Designing an antibody Fv against a cyanobacterial CopG domain protein

The target is a ribbon-helix-helix CopG domain-containing protein from Cyanophyceae, possibly one domain of a larger chain. Its sequence is: MAKNERQRVSIDLTGTDLREEITKIAEGEQRPLSAMMRLLLEEAVKTRKKVGDDFHIKKHLKSFLEKLIGGEQPSLIETVKVAEILDLDAEQLLKLRDSLTKQS

The site is mostly helical, with nonpolar Leu76, Ile77, Val80, Ile85 and Leu94 among polar and charged residues such as His56, His60, Lys81, Glu84, Glu91 and Arg97. All structures and outcomes here are model predictions, and experiments could show something different.

The starting Fv is: VH: QVQLQQSGPEDVKPGASVKISCKASGYSITDYYYVQNWVKQSPGKGLEWLAHIDADDYTNYNPSLKSRATLTVDKSSSTVYLELRSLTSEDSSVYYCARLDIGLGRFDLGYWGQGTTVTVSS VL: DIVMTQTPSSLPVSLGDQASISCRSSQSLLLGYRHNYLEWYLQKPGQSPKLLIYKASNRDSGVPDRFSGSGSGTDFTLKISRVEAEDLGIYYCFQTAYDPFTFGAGTKLELK

Co-folded model of the target and the binder:
Amino acid sequence: MAKNERQRVSIDLTGTDLREEITKIAEGEQRPLSAMMRLLLEEAVKTRKKVGDDFHIKKHLKSFLEKLIGGEQPSLIETVKVAEILDLDAEQLLKLRDSLTKQS
Amino acid sequence: QVQLQQSGPEDVKPGASVKISCKASGYSITDYYYVQNWVKQSPGKGLEWLAHIDADDYTNYNPSLKSRATLTVDKSSSTVYLELRSLTSEDSSVYYCARLDIGLGRFDLGYWGQGTTVTVSS
Amino acid sequence: DIVMTQTPSSLPVSLGDQASISCRSSQSLLLGYRHNYLEWYLQKPGQSPKLLIYKASNRDSGVPDRFSGSGSGTDFTLKISRVEAEDLGIYYCFQTAYDPFTFGAGTKLELK
């Protein structure tokens, strides 16, 4: 029920050309104005999330992999964070880390 | 019952070193999922994370203290040590040890020591 | 270093009020699309900090349900639905997504 609740937000567009410009896009794509606004907002949010998330994911993964390739053992914190980022079993990733870096 | 018992207050002069301790009981400090941390609290200035050491003896230091601080662990006594060198009056603070739990969806400092006051005065 | 900005710095309340404390980070604390490495702590006078919330929204065991954490990415909120006397003290947010770990400056919850 709450998941499908109607959600409305008012936006003050005074001093902008946004309503006119979005209307032109909506007409060109044969979409209702409200549907076009929602689509554009969804695309903008997705783009901002993807760029931010990709950067942070790459940074953690790069550091982890560089240590493994260089023969340096990543820390327990680094390993558990990578496991959470990749939705892996942390215990299994710790075992892999140990097998690749610990020599005895 | 998890407890972190810290050493008592220290009064030291500028330029000296201090070594404070944190004895852990109720859990194993060799457990991969528990990481030992130190946090500083200056009067009126809030909290600053300083450093941690994990079960593989991997250490990580706040850059502001990396060259002046050393973390060590005595596993036989379940005790973590923080040594601070070349002390100045800005090091006068309360120092807390805290246990970071990184297992099973956790990532938090759930248990804290009682604090150790270090006073640096001439 | 990630800067954690808490607002307000002081929050005067009457008992029974709802209280809301904001924490904003200079970078996203969301890793792996699901995990916000953000915690909330309460420090009462003369005591060590106490964990309230981990991973932005999960209450620690024994923390009353009047405390709730919300938010994701860079903007986080701690709410207390009905402030009790035992809730007074200084609240800190704390990020553990990136080294070095950093605290907010604190919000003092105090009686009017």

Binder residues carry H: for the heavy chain or L: for the light chain, and target residues have no prefix. Numbering is sequential along each chain and follows no antibody scheme. Each variant is made from the incumbent, the best design so far, and compared with it.

The first variant changes H:Tyr32 to Trp and H:Asp56 to Phe. The tyrosine, in CDR-H1, rests on Leu76 and Leu94 and hydrogen-bonds to Asp98 and Lys102; the aspartate, in CDR-H2, forms salt bridges with Arg97 and Lys102. Versus the incumbent, this variant is probably the weaker binder. The model cannot place it reliably. Phenylalanine cannot pair with basic residues, and tryptophan may crowd the leucines.

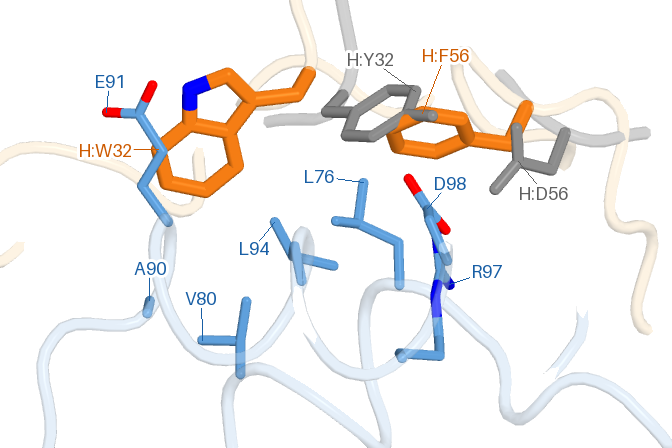
H:Tyr32 to Trp and H:Asp56 to Phe near Leu76, Leu94 and Arg97, with old side chains gray, new ones orange and target residues blue. These views use one predicted model apiece and draw its polar contacts as dashes; only those that persist from model to model count as bonds in the text.

Next come H:Tyr32 to Lys, at the same spot by the leucines, and L:Tyr98 to His, where the CDR-L3 tyrosine hydrogen-bonds to His56 and lies against His56 and His60. Binding rises, per the model, and this becomes the incumbent. H:Lys32 keeps the leucine contacts and forms a salt bridge with Glu91, which also gains a hydrogen bond from H:Tyr33. L:His98 stays against His56, while H:Asp56 loses Lys102. Lysine plausibly suits this spot because its hydrocarbon stem covers the leucines while its tip reaches the acid, though either edit could drive the gain.

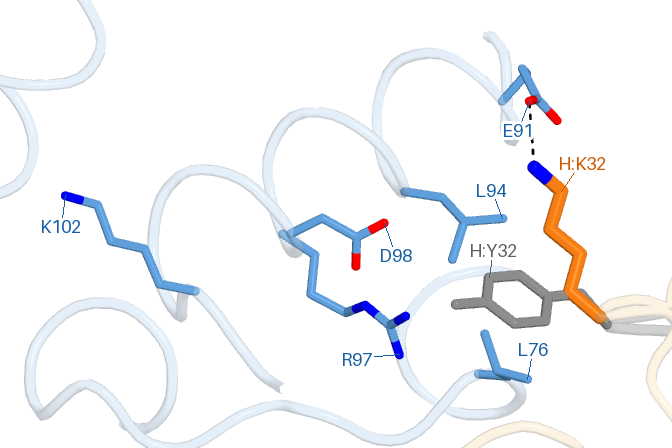
H:Tyr32 to Lys with Leu76, Glu91 and Leu94.

A further variant combines H:Tyr33 to Asn, H:Asp54 to Ser, H:Phe107 to Gly and L:Leu31 to Val. The old residues touch, respectively, Glu91 and Leu94, Leu76, Ile77 and Lys81, and His60 and Ile85. Its predicted affinity is far lower than the incumbent's. No dependable complex emerges. Every replacement is smaller, so the edits probably strip packing from across the site.

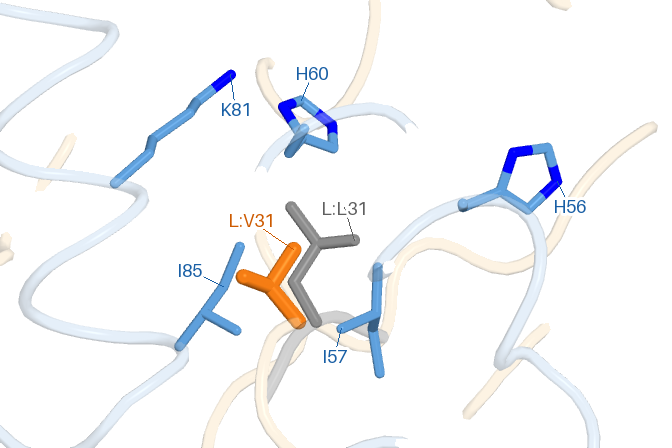
L:Leu31 to Val, laid onto the earlier design's pose, near His60 and Ile85.

The next edits are H:Asn60 to Glu, L:Ser28 to Asn, L:Tyr33 to Glu and L:Arg34 to Gly. H:Asn60 has no lasting target contact; in CDR-L1, the serine hydrogen-bonds to Asp53, the tyrosine leans on Lys50 and the arginine pairs with Asp87. Computed binding comes out stronger, and all four edits are carried forward. L:Asn28 lies against His56 and hydrogen-bonds to it, as does the backbone of L:Leu30. The other new residues make no persistent contact. A better fit at His56 may explain the gain, as may less positive charge near the basic stretch around Lys50.

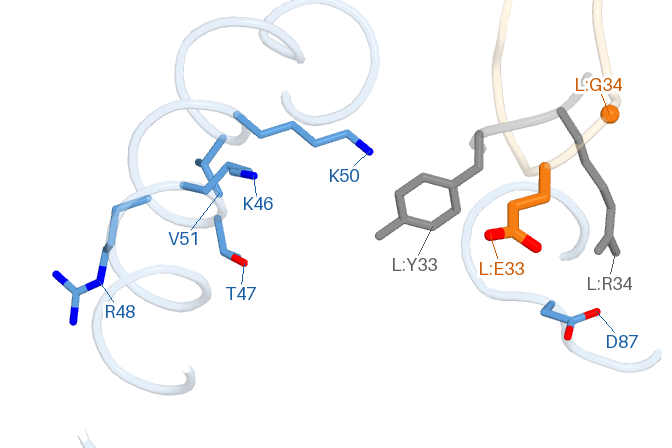
L:Tyr33 to Glu and L:Arg34 to Gly with Lys46, Arg48, Lys50 and Asp87.

Another variant makes H:Asp56 to Asn, H:Leu100 to Val, H:Phe107 to Arg and L:Leu30 to Val. In the incumbent, the aspartate pairs with Arg97 and Lys102, the CDR-H3 residues H:Leu100 and H:Phe107 cover Ile77, and L:Leu30 bonds to His56 through its backbone. This is probably a much weaker binder. Its placement is uncertain. Neutralizing the aspartate would remove its salt bridges, and arginine would put positive charge beside Ile77 and Lys81.

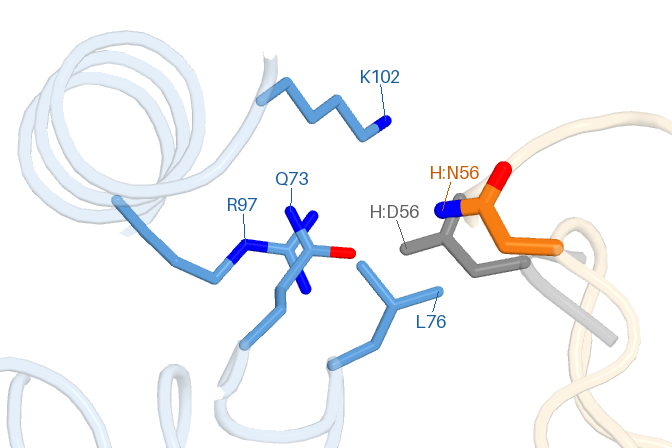
H:Asp56 to Asn, laid onto the earlier design's pose, near Arg97 and Lys102.

H:Tyr33 to Phe is then tried with L:Leu30 to Thr. The tyrosine hydrogen-bonds to Glu91 and rests on Leu94, and the leucine supplies the backbone bond to His56. Modelled binding drops. Phenylalanine touches Glu91 and Leu94 but has no hydroxyl to donate, and H:Lys32 leaves Glu91 for Asp98, close to the like-charged Arg97. L:Thr30 loses hold of His56. Polar contacts suffer on both chains, so either edit may be responsible.

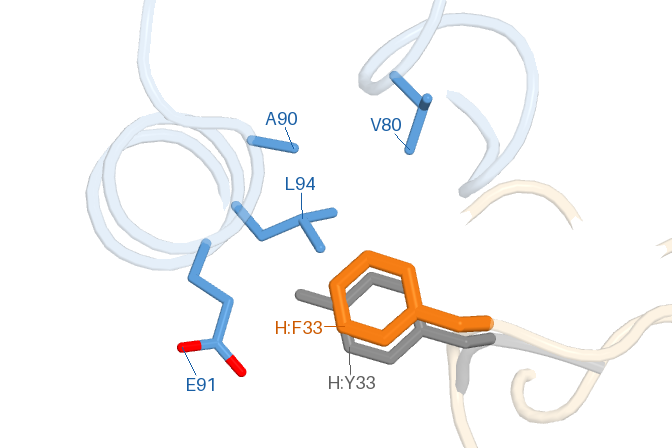
H:Tyr33 to Phe with Glu91 and Leu94.

The following pair is H:Asp54 to Asn and L:Tyr37 to Val. The aspartate sits against Leu76, while the tyrosine lies along Lys81 and hydrogen-bonds to Glu84. Affinity is predicted to be far lower. The model settles on no trustworthy arrangement. Valine seems too short to cover Lys81 and has no group to bond with Glu84, though the subtler heavy-chain edit could also matter.

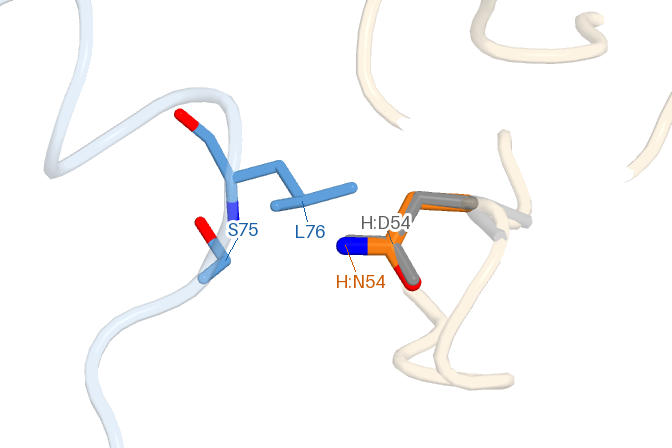
H:Asp54 to Asn, laid onto the earlier design's pose, beside Ser75 and Leu76.

Next are H:Phe107 to Leu, where the ring touches Ile77 and Lys81, and L:Thr96 to Pro, where the backbone hydrogen-bonds to Lys81. Computed binding comes out much weaker. Leucine retains Lys81 but misses Ile77, and proline keeps the backbone bond. CDR-L1 also loses part of its grip on His56. The smaller side chain may leave Ile77 poorly covered, and proline may distort the neighbouring loops.

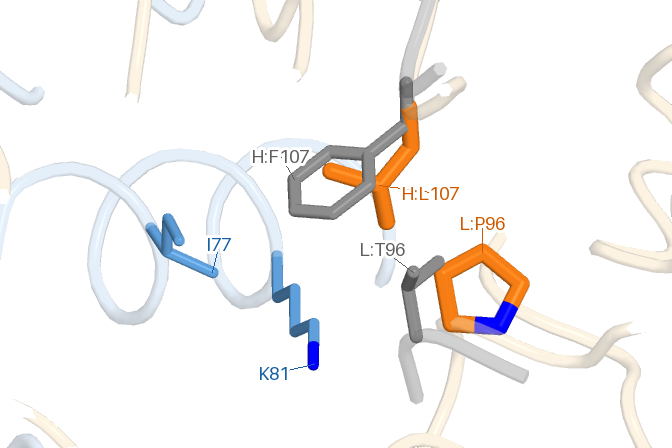
H:Phe107 to Leu and L:Thr96 to Pro with Ile77 and Lys81.

One variant joins H:Lys32 to Leu, H:Tyr33 to Phe, H:Asp56 to Glu and L:His35 to Asn. The first two positions engage Glu91 and Leu94, the aspartate bridges Arg97 and Lys102, and the histidine rests on Glu84. Versus the incumbent, it is probably the weaker binder. H:Leu32 touches only Leu76, and neither it nor H:Phe33 can bond to Glu91. H:Glu56 keeps Arg97 but loses Lys102 and approaches Asp98, while L:Asn35 only grazes Glu84. Poorer charge matching is a likely cause.

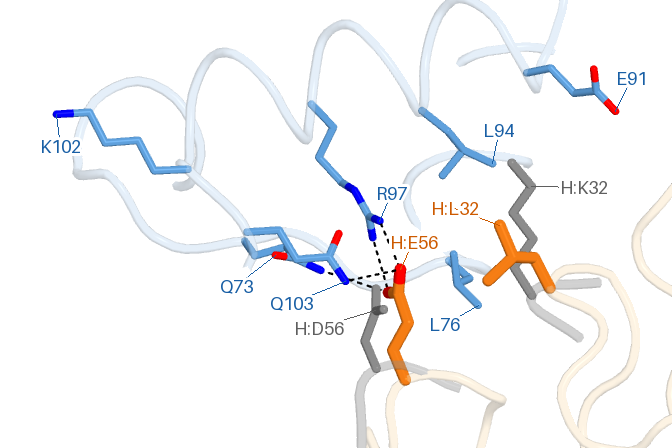
H:Asp56 to Glu and H:Lys32 to Leu with Leu76, Glu91, Arg97 and Lys102.

H:Ile102 to Val comes with L:Leu31 to Ser. The CDR-H3 isoleucine touches Leu76, Ile77 and Val80; the leucine fits among His60, Lys81 and Ile85 and shares a backbone hydrogen bond with Ile85. Binding drops sharply, per the model. Valine no longer reaches Ile77, and serine gives up the leucine's contacts for a faint touch on His56. Both edits probably leave nonpolar surface uncovered.

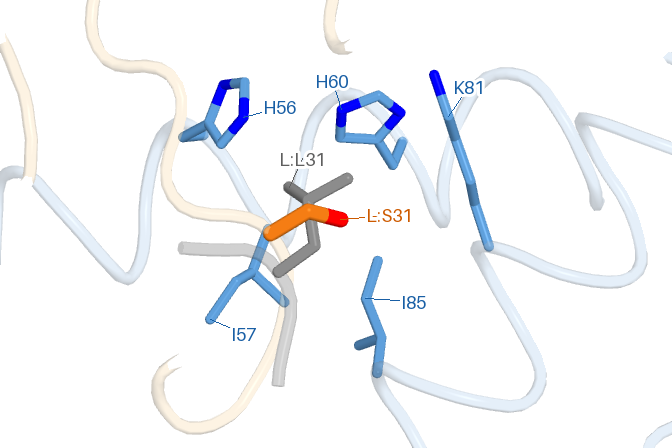
L:Leu31 to Ser with His56, His60, Lys81 and Ile85.

Then come H:Tyr58 to His and L:Lys55 to His. The tyrosine lies on Ser75, and the CDR-L2 lysine forms a salt bridge with Glu84. Predicted affinity is about the same, and the incumbent stays. H:His58 still lies on Ser75, while L:His55 has no lasting contact. The salt bridge may be worth little, or new hydrogen bonds from H:Asp54 to the Leu76 backbone and from L:Asn28 to Asp53 may compensate.

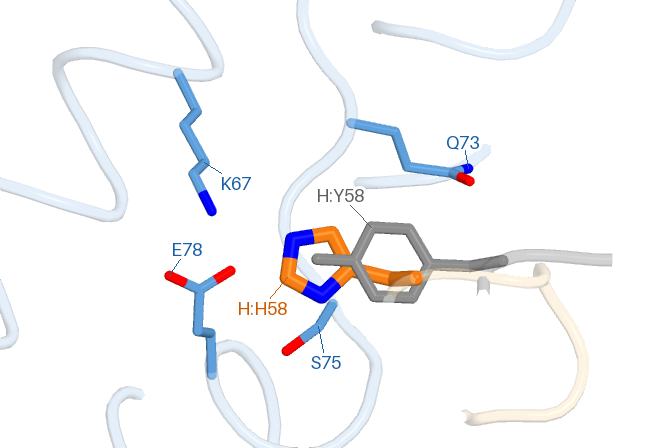
H:Tyr58 to His with Lys67, Gln73 and Ser75.

The next variant makes H:Asp54 to Tyr and H:Ile102 to Tyr. Both old residues touch Leu76, and the isoleucine also meets Ile77 and Val80. Modelled binding comes out far weaker. No reliable binding geometry is found. Large rings at both positions may simply not fit around Leu76.

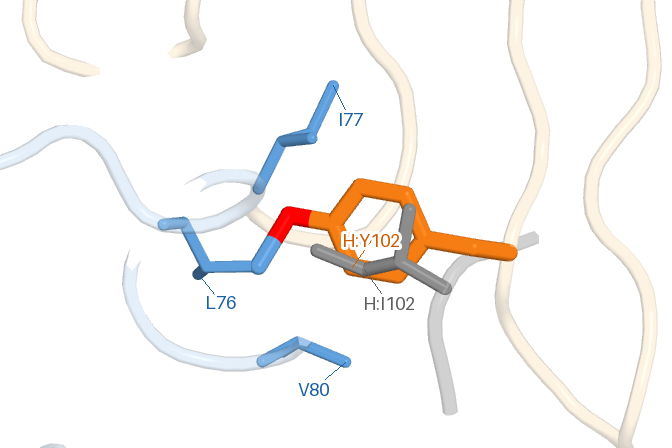
H:Ile102 to Tyr with Leu76, Ile77 and Val80.

Another set is H:Asp56 to Tyr, H:Phe107 to Glu, L:Asn28 to Gly and L:His35 to Met. These positions contact, in order, Arg97 and Lys102, Ile77 and Lys81, His56, and Glu84. The variant is probably a much weaker binder than the incumbent. The model is unsure where it sits. The edits would remove salt bridges, put a charge against Ile77 and delete a side chain that bonds to His56; any could be costly.

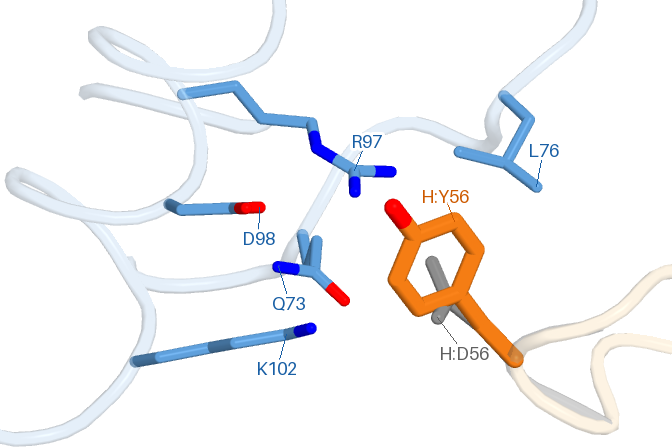
H:Asp56 to Tyr, laid onto the earlier design's pose, near Arg97, Asp98 and Lys102.

H:Lys32 to Arg, H:Val35 to Asp, L:Leu31 to Phe and L:His98 to Tyr are tried together. The lysine pairs with Glu91, the valine touches Ile77, the leucine nestles by Ile85, and the histidine now hydrogen-bonds to His60 as well as touching His56. Predicted binding falls steeply. The complex cannot be modelled with confidence. Burying aspartate against Ile77 is a plausible cause, and phenylalanine may crowd the leucine's niche.

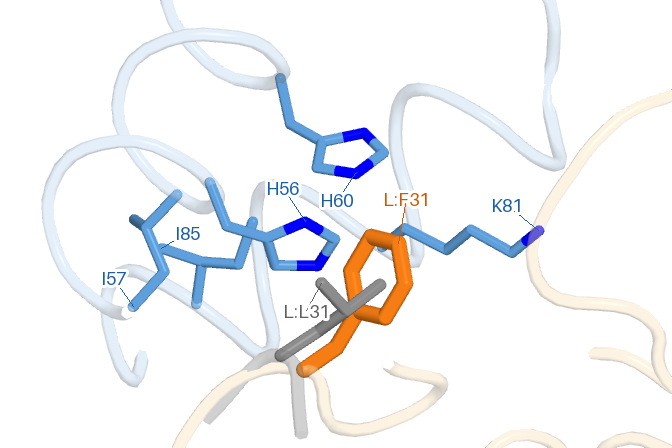
L:Leu31 to Phe with His60, Lys81 and Ile85.

H:Tyr33 to Phe is next paired with H:Leu100 to Val. The tyrosine bonds to Glu91, and the leucine lies against Ile77. Computed affinity is far below the incumbent's. No credible placement results. Though conservative, these edits remove the hydroxyl that Glu91 uses and shorten a side chain at Ile77, perhaps loosening both areas.

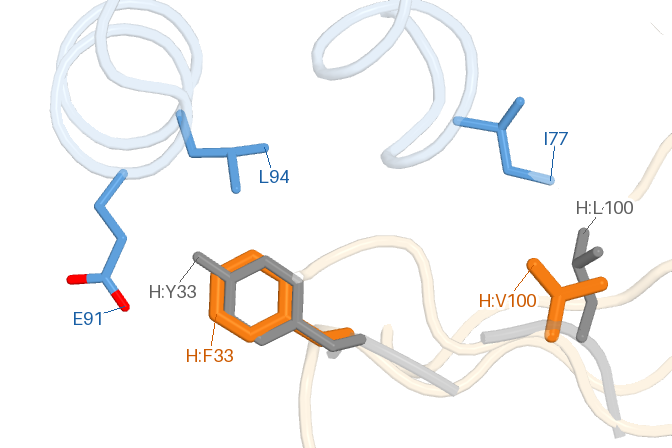
H:Tyr33 to Phe and H:Leu100 to Val with Ile77, Glu91 and Leu94.

A further variant makes H:Gly105 to Val, L:Leu31 to Tyr, L:Gly32 to Arg and L:Ala97 to His. Both glycines brush Glu84, L:Leu31 sits among His60, Lys81 and Ile85, and the alanine's backbone bonds to His60 and Lys81. Binding comes out much weaker in the prediction. L:Tyr31 reaches Ile57 and bonds to His60 but lacks the backbone bond to Ile85. L:Arg32 pairs with Asp87 yet approaches Lys50, L:His97 keeps only Lys81, and H:Val105 has no stable contact. H:Leu100 leaves Ile77 and L:Leu30 leaves His56, suggesting that the added bulk displaces existing contacts.

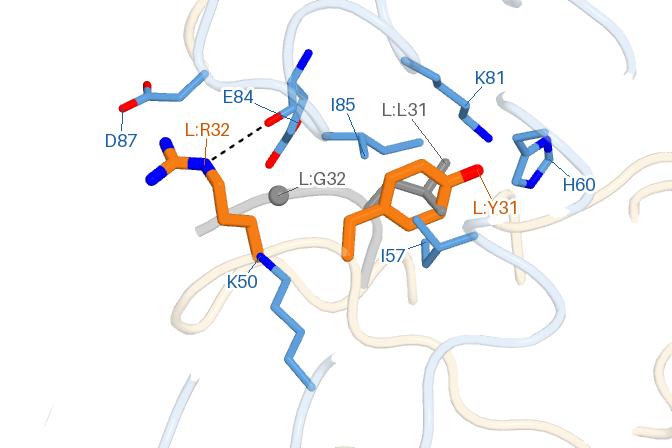
L:Leu31 to Tyr and L:Gly32 to Arg with Lys50, His60, Ile85 and Asp87.

H:Tyr33 to Phe is also combined with H:Tyr58 to Phe. The former tyrosine bonds to Glu91, and the latter rests on Ser75. This is probably a far weaker binder than the incumbent. H:Phe58 spreads over Gln73, Pro74 and Ser75, but H:Phe33 cannot bond to Glu91, H:Lys32 again shifts toward Asp98 and Arg97, and L:Leu30 loses His56. The repeated shift suggests that the H:Tyr33 hydroxyl helps organize the contacts at Glu91, although that edit is never tested alone.

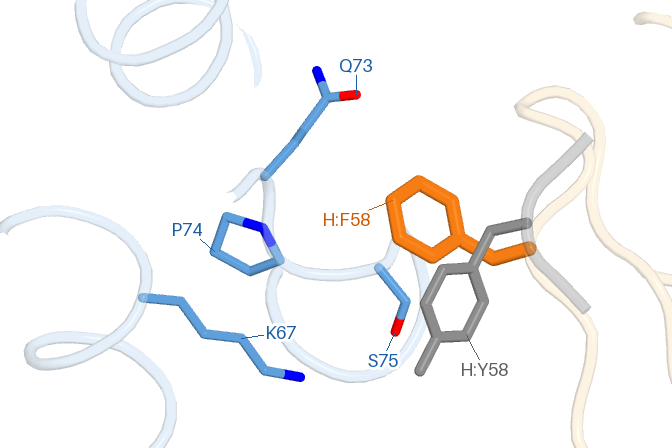
H:Tyr58 to Phe with Gln73, Pro74 and Ser75.

The best design overall carries H:Tyr32 to Lys, H:Asn60 to Glu, L:Ser28 to Asn, L:Tyr33 to Glu, L:Arg34 to Gly and L:Tyr98 to His. It is predicted to bind far better than the start, with moderate confidence in the modelled interface. Its sequence is: VH: QVQLQQSGPEDVKPGASVKISCKASGYSITDKYYVQNWVKQSPGKGLEWLAHIDADDYTEYNPSLKSRATLTVDKSSSTVYLELRSLTSEDSSVYYCARLDIGLGRFDLGYWGQGTTVTVSS VL: DIVMTQTPSSLPVSLGDQASISCRSSQNLLLGEGHNYLEWYLQKPGQSPKLLIYKASNRDSGVPDRFSGSGSGTDFTLKISRVEAEDLGIYYCFQTAHDPFTFGAGTKLELK

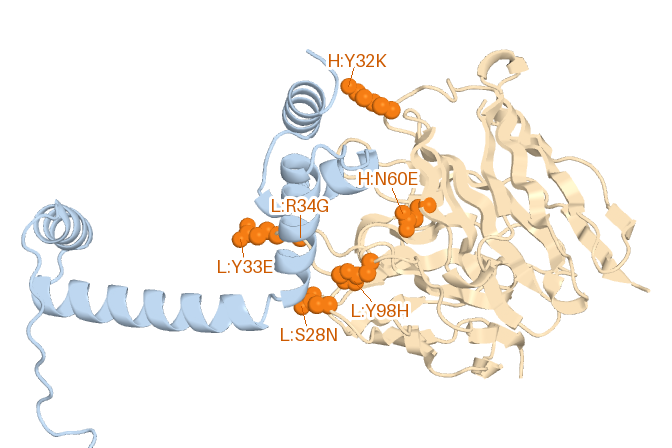
The whole final complex, with the target pale blue, the binder pale orange and side chains that differ from the start as orange spheres.

Because edits always come in groups, preferences at single positions remain inferences. The predictions favor a closely fitted nonpolar cover for Leu76, Ile77 and Val80, built from H:Val35, H:Leu100, H:Ile102 and H:Phe107, with a medium-sized leucine at L:31 against Ile85. Around this they favor matched polar partners: lysine at H:32 and tyrosine at H:33 for Glu91, a short acid at H:56 for Arg97 and Lys102, and tyrosine at L:37 for Lys81 and Glu84. His56 and His60 appear well served by L:Asn28, L:His98 and the backbones of L:Leu30 and L:Ala97.

H:58 and L:55 seem more tolerant, and the salt bridge to Asp87 appears dispensable. The predictions argue against shrinking or charging the side chains around Ile77, adding large rings beside Leu76, resizing L:Leu31, and removing the groups that bond to Glu91.